Antibody mutations against a PepSY domain-containing protein

The surface our antibody Fv covers on this PepSY domain-containing protein from Actinomycetes is mostly loops and strands, rich in arginine, with a tryptophan set among the charges.

Target: MFGRRAWEPAIATILLVHIKRVSSDGLTPTREWSADVTRADGSVRRAKIDEPRWVTDFWPPDAGAVVKVEVDPRTGAVRFDVKNDPQLSLRGQEKLRAEQFKRSLDD

Starting design: VH: QVELVQSGAEVKKPGESLKISCKGSGYSFTGYAIGWVRQAPGKGLEWMGEIQLDYSKIEYSPSFQGQVTISADKSISTAYLQWSSLKASDTAMYYCARDSRKKPYLEYWGQGTLVTVSS VL: DIALTQPASVSGSPGQSITISCTGTSSDFGDDDYVSWYQQHPGKAPKLMIYEFTKRASGVSNRFSGSKSGNTASLTISGLQAEDEADYYCSSYIEEDEIWVFGGGTKLTVL

Predicted structure:
Amino acid sequence: MFGRRAWEPAIATILLVHIKRVSSDGLTPTREWSADVTRADGSVRRAKIDEPRWVTDFWPPDAGAVVKVEVDPRTGAVRFDVKNDPQLSLRGQEKLRAEQFKRSLDD
Amino acid sequence: QVELVQSGAEVKKPGESLKISCKGSGYSFTGYAIGWVRQAPGKGLEWMGEIQLDYSKIEYSPSFQGQVTISADKSISTAYLQWSSLKASDTAMYYCARDSRKKPYLEYWGQGTLVTVSS
Amino acid sequence: DIALTQPASVSGSPGQSITISCTGTSSDFGDDDYVSWYQQHPGKAPKLMIYEFTKRASGVSNRFSGSKSGNTASLTISGLQAEDEADYYCSSYIEEDEIWVFGGGTKLTVL
């Protein structure tokens, strides 16, 4: 039938984060990012990246961050690679900060 | 109370257009996705596609890509499923369903819209 | 490779236990591909019974339980009653592919 989606790894340099809307109770923002996405062949394309849908461990990147993303080569859609980039997860952030603290004690 | 109320049954001829609706109430409509599920007479459930209202992002099952149009009108909390030219094989029950905001499962379902297409 | 296989039918007598299987055709049936179970009586919309493999939806009898082993999810109904006679569907959202998939459905007959 139709083939499965084949996501391709890439790197995104975050340019801007935009709050698209906030829920009626003011507690739940809807975010979108603009980024320069660099693919494996070195090509760079400006793209929009939406917030991950059901990843509750997501850590939203700030402007200037360089993070892992995936690209659907059929559509050009881009999504954050939360599974493989500790910068993009709360658990990953906790691990990175704990590691930095340990190193600061060794100096 | 969360409710999804669908438009009434339709009897159509092949080649006619049709747009059926699913109105959500009792929750923040734009915070969720509305999916469409087809059930041909005596057959199983088939996911057709969905619209994520926050991003106005539409995803279709490969089997239904190009066959139907999914859309919504946020101002009246209503999602739509639309055919430009019906076929007899489109005879089925059509359900809308809302996902859980945090977990991937279809928590709330509309009552269904029966579409009958015959000459 | 993103199909969910269910038996076409199962049957049991009142008071017995039965199990309905839902098997993915891929070893990717992991923690990211949650399974939910739906009950459908004739002429009615599907009703969510089990989500995240094992969790009962609100108002669902504790006679319904879900489990997972490898690439197979299972729905078990204990203490069968006539009202349990219905069609049962498993479903999963395949996060990698961003699509929903339903199993073919299982008709449960209570004899």

Every structure and every shift in binding here comes from computation, not from measurement. Numbering is sequential along each chain; binder residues carry VH or VL, and unprefixed residues are the target's. Each mutant is built on and compared with the incumbent, the best design so far.

VL W100D replaces a CDR-L3 tryptophan that has no consistent target contact. Claim: this mutant binds better than the start. Agree or disagree?

Result: Disagree; predicted binding is far worse, and no reliable pose emerges. The contacts do not explain this, though the large ring may support neighbouring loops.

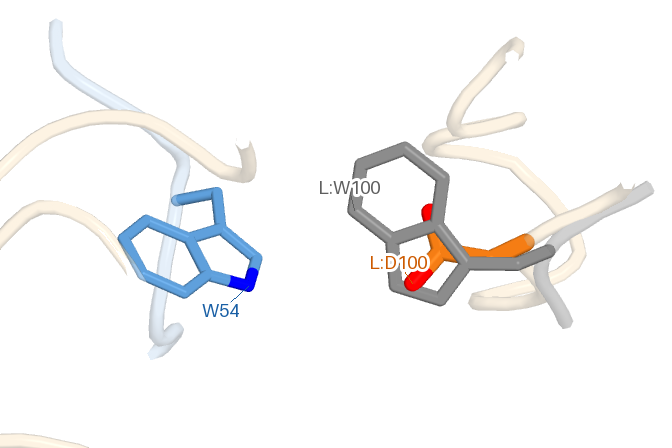
VL W100D near Trp54, with the old side chain gray, the new one orange and target residues blue. In every panel, a dashed line is a polar contact in that particular model; the text counts only contacts that most of the models share.

VH Pro104, in CDR-H3, rests against Trp54. In what direction, if any, would VH P104E move binding?

Result: Sharply downward, in the prediction. The complex cannot be placed with confidence, and a carboxylate is probably a poor substitute for a nonpolar ring beside tryptophan.

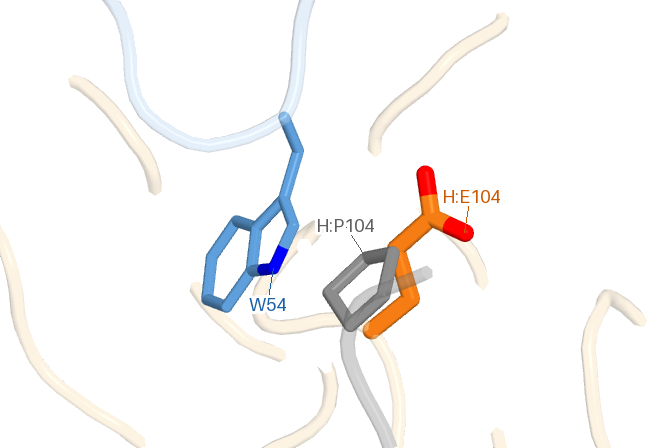
VH P104E, laid onto the earlier pose, beside Trp54.

VH P104F puts an aromatic ring in place of that same proline against Trp54. Does it bring stronger binding?

Result: No, predicted binding weakens greatly, again without a dependable pose. Hydrophobicity seems insufficient; proline's compactness or its grip on the backbone may matter.

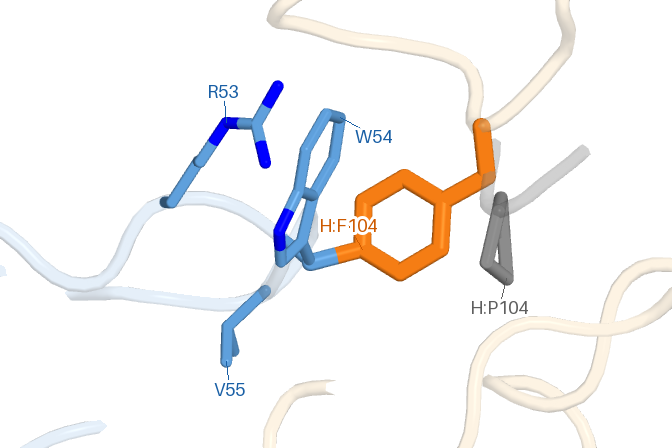
VH P104F with Arg53, Trp54 and Val55.

VH G31D changes a CDR-H1 glycine with no lasting contact, while VL E95D shortens a CDR-L3 glutamate whose backbone hydrogen-bonds to Arg79. Claim: together they beat the incumbent. Agree or disagree?

Result: Agree; the mutant is predicted to bind better and becomes the incumbent. VH Asp31 forms a salt bridge with Arg21, touches Ser23 and hydrogen-bonds to Ser24. VL Asp95 keeps its backbone bond and adds a salt bridge to Arg79. Both acids find arginines, but neither can be credited alone.

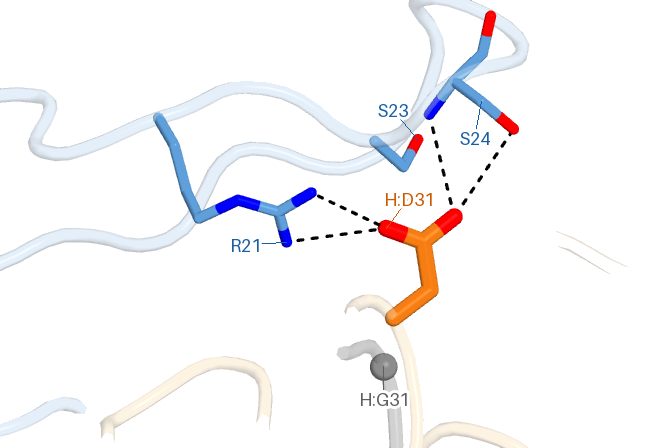
VH G31D with Arg21, Ser23 and Ser24.

VH Lys103, in CDR-H3, only grazes Trp54 and Thr56. Which way, if at all, would VH K103S move binding?

Result: Upward, as modelled, and the mutation is kept. The serine sits against Thr56, VH Lys102 gains backbone-to-backbone hydrogen bonds with Val55 and Thr56, and VH Arg101 bonds to the Arg53 backbone. A small side chain apparently lets the loop settle closer, although VH Asp31 loses its bonds to Ser24.

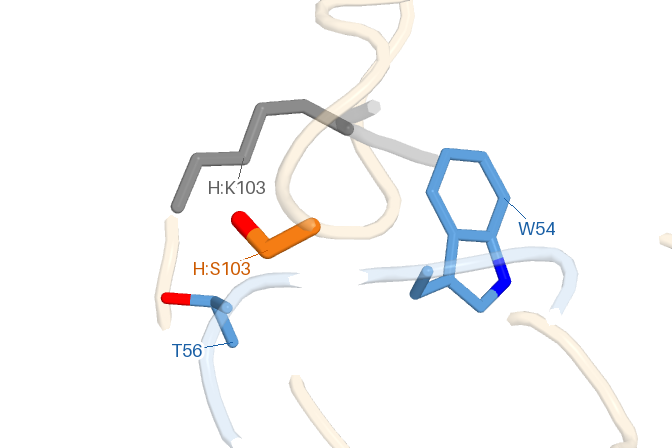
VH K103S with Trp54 and Thr56.

VH D31S removes the acid that pairs with Arg21. Does it bring stronger binding than the incumbent's?

Result: Yes, stronger binding is predicted, and this mutant takes over. The serine merely brushes Ser23, but the backbone of VH Asp54 now bonds to Arg21 and VH Tyr55 meets Glu51. The neighbours' improved fit may outweigh the lost salt bridge.

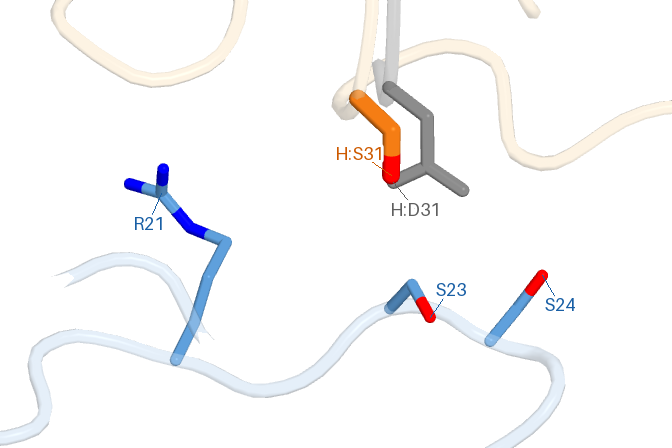
VH D31S with Arg21, Ser23 and Ser24.

VL Glu98, in CDR-L3, forms salt bridges with Arg5 and Arg79 and lies against Trp7. Claim: VL E98D makes a better binder. Agree or disagree?

Result: Disagree; computed binding is much worse. Aspartate keeps Arg5 but loses Arg79 and Trp7, and neighbouring VL Asp97 loses its salt bridge to Arg4. With charge unchanged, reach is the likely issue.

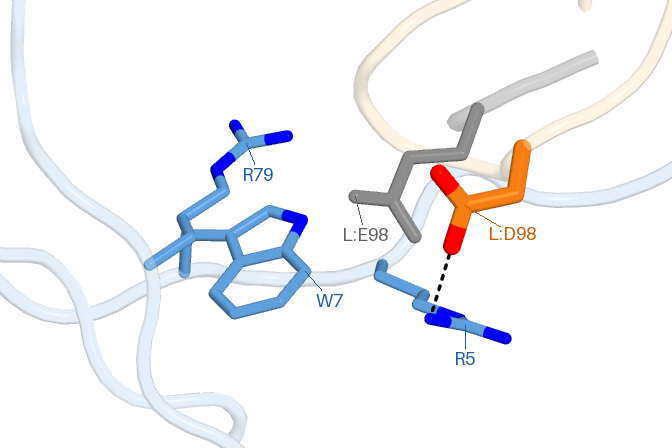
VL E98D with Arg5, Trp7 and Arg79.

VH Lys102 pairs its backbone with those of Val55 and Thr56. Where, if anywhere, would VH K102P take binding?

Result: Far downward, by prediction, with no trustworthy pose. Proline lacks an amide hydrogen and restricts the backbone, so it probably breaks this pairing.

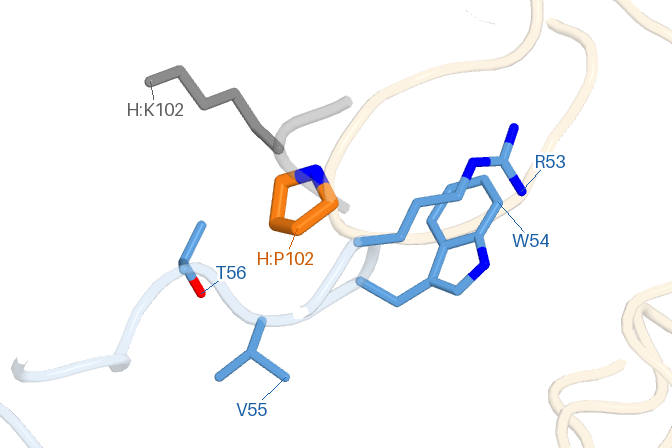
VH K102P with Arg53, Trp54, Val55 and Thr56.

VH Ser28, in CDR-H1, hydrogen-bonds to the backbone of Ser24. Does VH S28R strengthen binding?

Result: No, modelled binding weakens. The arginine lies against Arg21 and Ser24 and bonds to the Val22 backbone, but salt bridges from VH Lys57 to Asp50 and VH Arg101 to Glu51 disappear. Fitting its bulk may cost more elsewhere than it earns locally.

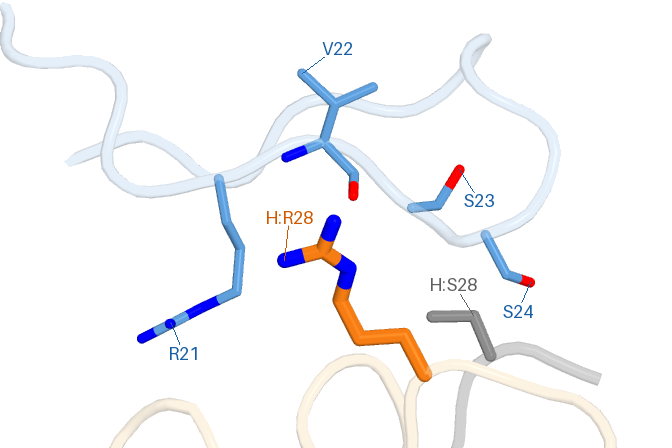
VH S28R with Arg21, Val22, Ser23 and Ser24.

VH Tyr55, in CDR-H2, nestles against Thr30, Asp50 and Glu51 and bonds to the backbones of Arg31 and Glu51. VH Ser103 now only skims Trp54 and Thr56. Claim: VH Y55K with VH S103K improves on the incumbent. Agree or disagree?

Result: Disagree; expected binding is far worse. VH Lys55 touches Asp50 and Glu51 and makes a backbone bond to Lys20, but lacks the tyrosine's hydrogen bonds. VH Lys103 makes little contact, and VH Arg101 loses its bonds to Glu51, Pro52 and Arg53. Both mutations could contribute.

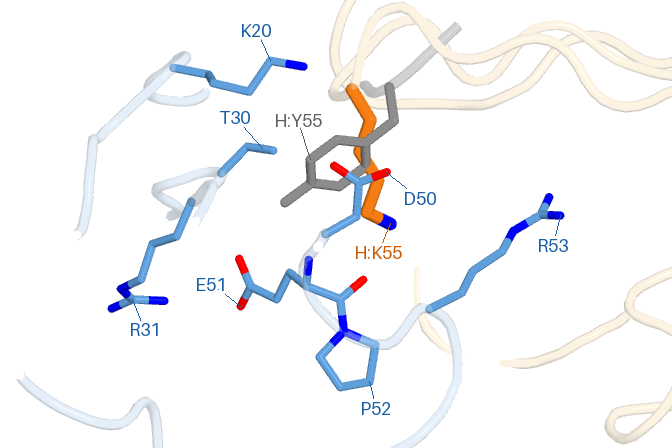
VH Y55K with Lys20, Thr30, Arg31, Asp50 and Glu51.

VH P104I offers Trp54 a branched aliphatic neighbour in place of proline. In what direction, if any, does binding move?

Result: Steeply downward in the model, which finds no convincing pose. Acidic, aromatic and aliphatic replacements all fare badly, suggesting that proline's own geometry matters.

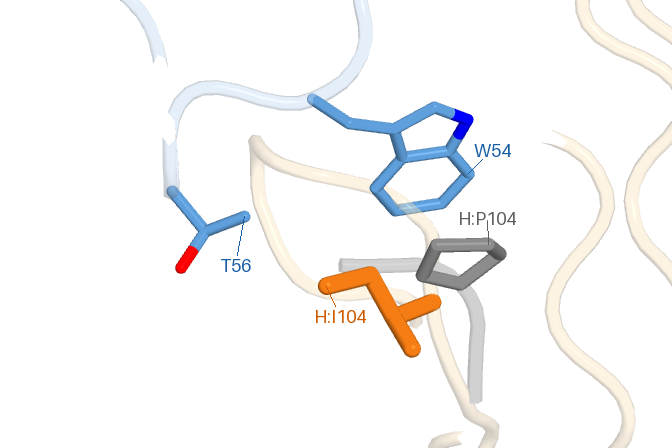
VH P104I, laid onto the earlier pose, with Trp54 and Thr56.

VH Arg101 pairs with Glu51 and bonds to the backbones of Pro52, Arg53 and Val55, yet sits near the positive charge of Arg53. Does VH R101E, with VH S103M at the light contact with Trp54 and Thr56, bring stronger binding?

Result: No, predicted binding falls greatly, and the pose shifts. VH Glu101 only grazes Ser23, Ser24 and Trp54, while VH Met103 makes a backbone bond to Trp54. Losing the arginine's network plausibly outweighs any relief from repulsion, though methionine's bulk may share the blame.

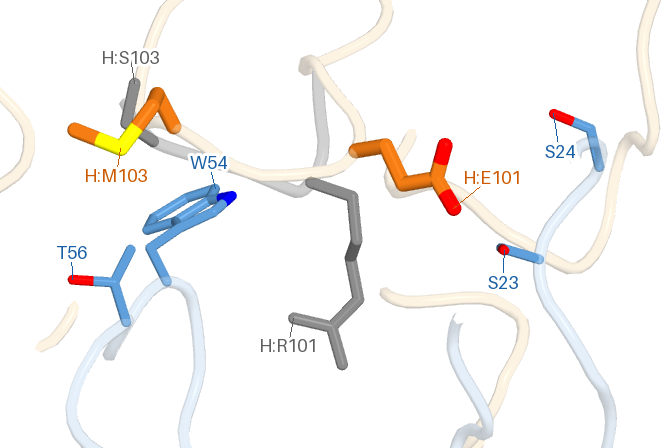
VH R101E and VH S103M, with the old binder laid onto the new pose, near Ser23, Ser24, Trp54 and Thr56.

VL Glu96, in CDR-L3, has a salt bridge to Arg4 and a backbone bond to Trp7. Claim: the VL E96D mutant binds better. Agree or disagree?

Result: Disagree; it is predicted to be about equal, so the incumbent stays. Aspartate keeps both contacts and also pairs with Arg79, while VL Ile2 leaves Arg4. Either acid appears to serve here.

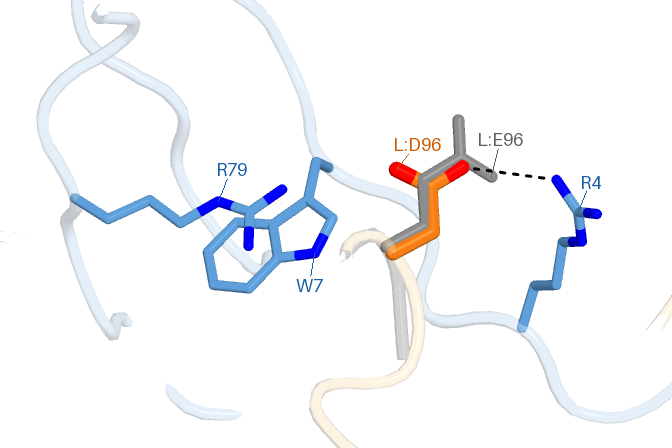
VL E96D with Arg4, Trp7 and Arg79.

VL Asp95 holds Arg79 through a salt bridge and a backbone bond. Which way, if at all, would VL D95W move binding?

Result: A long way down, as computed. The tryptophan meets Trp54 and keeps the backbone bond, but the salt bridge goes, and VH Tyr55 and VH Arg101 lose contacts with Glu51. Lost charge and added bulk may both hurt.

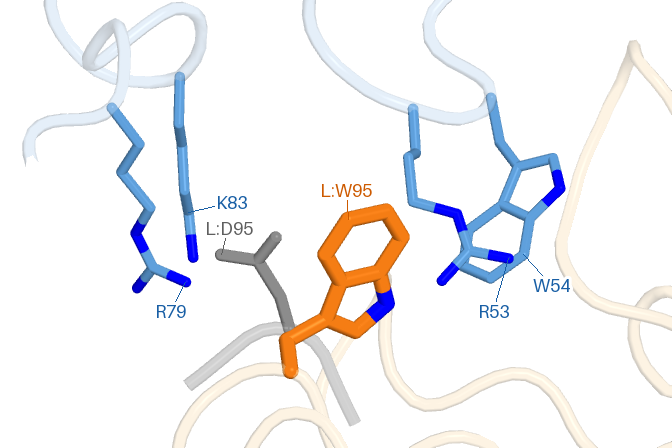
VL D95W with Arg53, Trp54, Arg79 and Lys83.

VH Y55D replaces the tyrosine lying against Thr30, Asp50 and Glu51. Does stronger binding follow?

Result: No, predicted binding is much weaker. The ring's packing and hydrogen bonds vanish, the new carboxylate sits near Asp50, and VH Lys57 loses its salt bridge there. This acidic patch probably repels another acid.

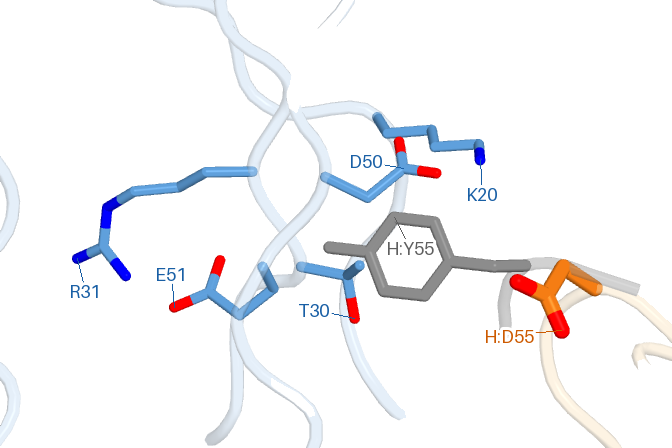
VH Y55D with Lys20, Thr30, Arg31, Asp50 and Glu51.

VH Asp54, in CDR-H2, hydrogen-bonds through its backbone to Arg21. Claim: VH D54A beats the incumbent. Agree or disagree?

Result: Disagree; modelled binding is about the same, and the mutation is not kept. Alanine makes the same backbone bond, which likely explains why the carboxylate is dispensable.

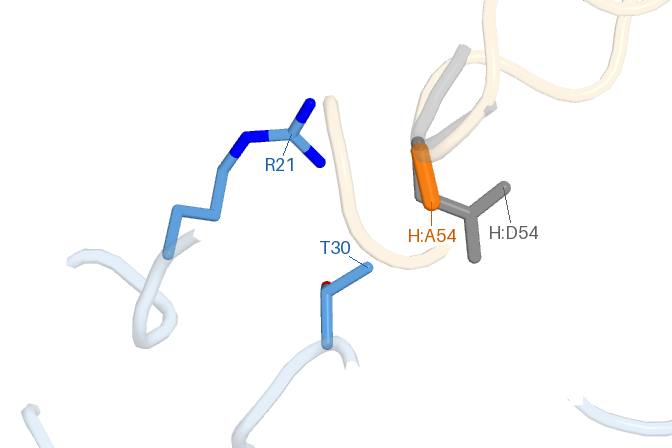
VH D54A with Arg21 and Thr30.

VH S103I enlarges the serine that skims Trp54 and Thr56. In what direction, if any, would binding move?

Result: Strongly downward, by prediction. Isoleucine still makes only glancing contact, while VH Arg101 loses its bonds to Glu51, Pro52 and Arg53. The same losses accompany the mutant restoring lysine here, suggesting that bulk unseats the loop.

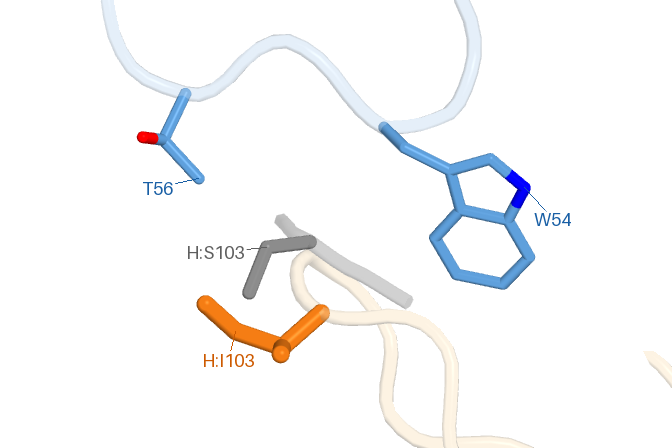
VH S103I with Trp54 and Thr56.

The best design overall carries VH G31S, VH K103S and VL E95D. It is predicted to bind far better than the start, with moderate confidence in the modelled interface.

Final design: VH: QVELVQSGAEVKKPGESLKISCKGSGYSFTSYAIGWVRQAPGKGLEWMGEIQLDYSKIEYSPSFQGQVTISADKSISTAYLQWSSLKASDTAMYYCARDSRKSPYLEYWGQGTLVTVSS VL: DIALTQPASVSGSPGQSITISCTGTSSDFGDDDYVSWYQQHPGKAPKLMIYEFTKRASGVSNRFSGSKSGNTASLTISGLQAEDEADYYCSSYIDEDEIWVFGGGTKLTVL

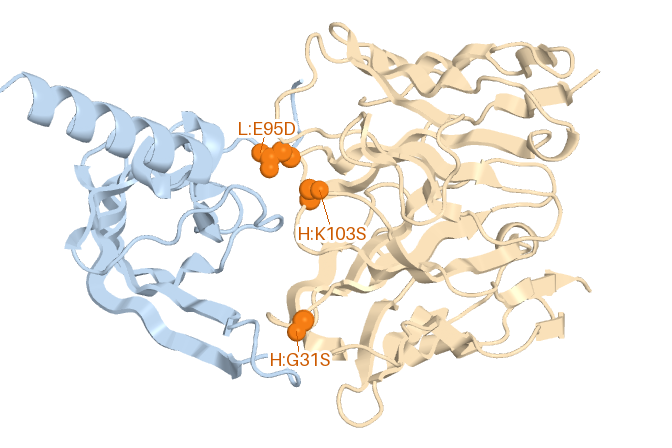
The final complex, with the target pale blue, the binder pale orange and side chains that differ from the start as orange spheres.

What, then, does this target want? Along the loop around Trp54, the predictions favor a close-fitting CDR-H3: arginine at VH 101, a backbone free to hydrogen-bond at VH 102, a small serine at VH 103 and proline at VH 104. They also favor keeping VL Trp100, which lies against Trp54 in the final model, and VH Tyr55, whose ring and hydrogen bonds suit the patch around Asp50 and Glu51.

Facing Arg4, Arg5 and Arg79, they favor an acidic CDR-L3, with aspartate at VL 95, either acid at VL 96 and glutamate's length at VL 98. Near Arg21, they prefer serine to arginine at VH 28 and to aspartate at VH 31, while VH 54 tolerates alanine. They argue against bulk at VH 103 or VL 95, proline at VH 102, an acid at VH 55, and assuming that every target arginine needs a salt bridge.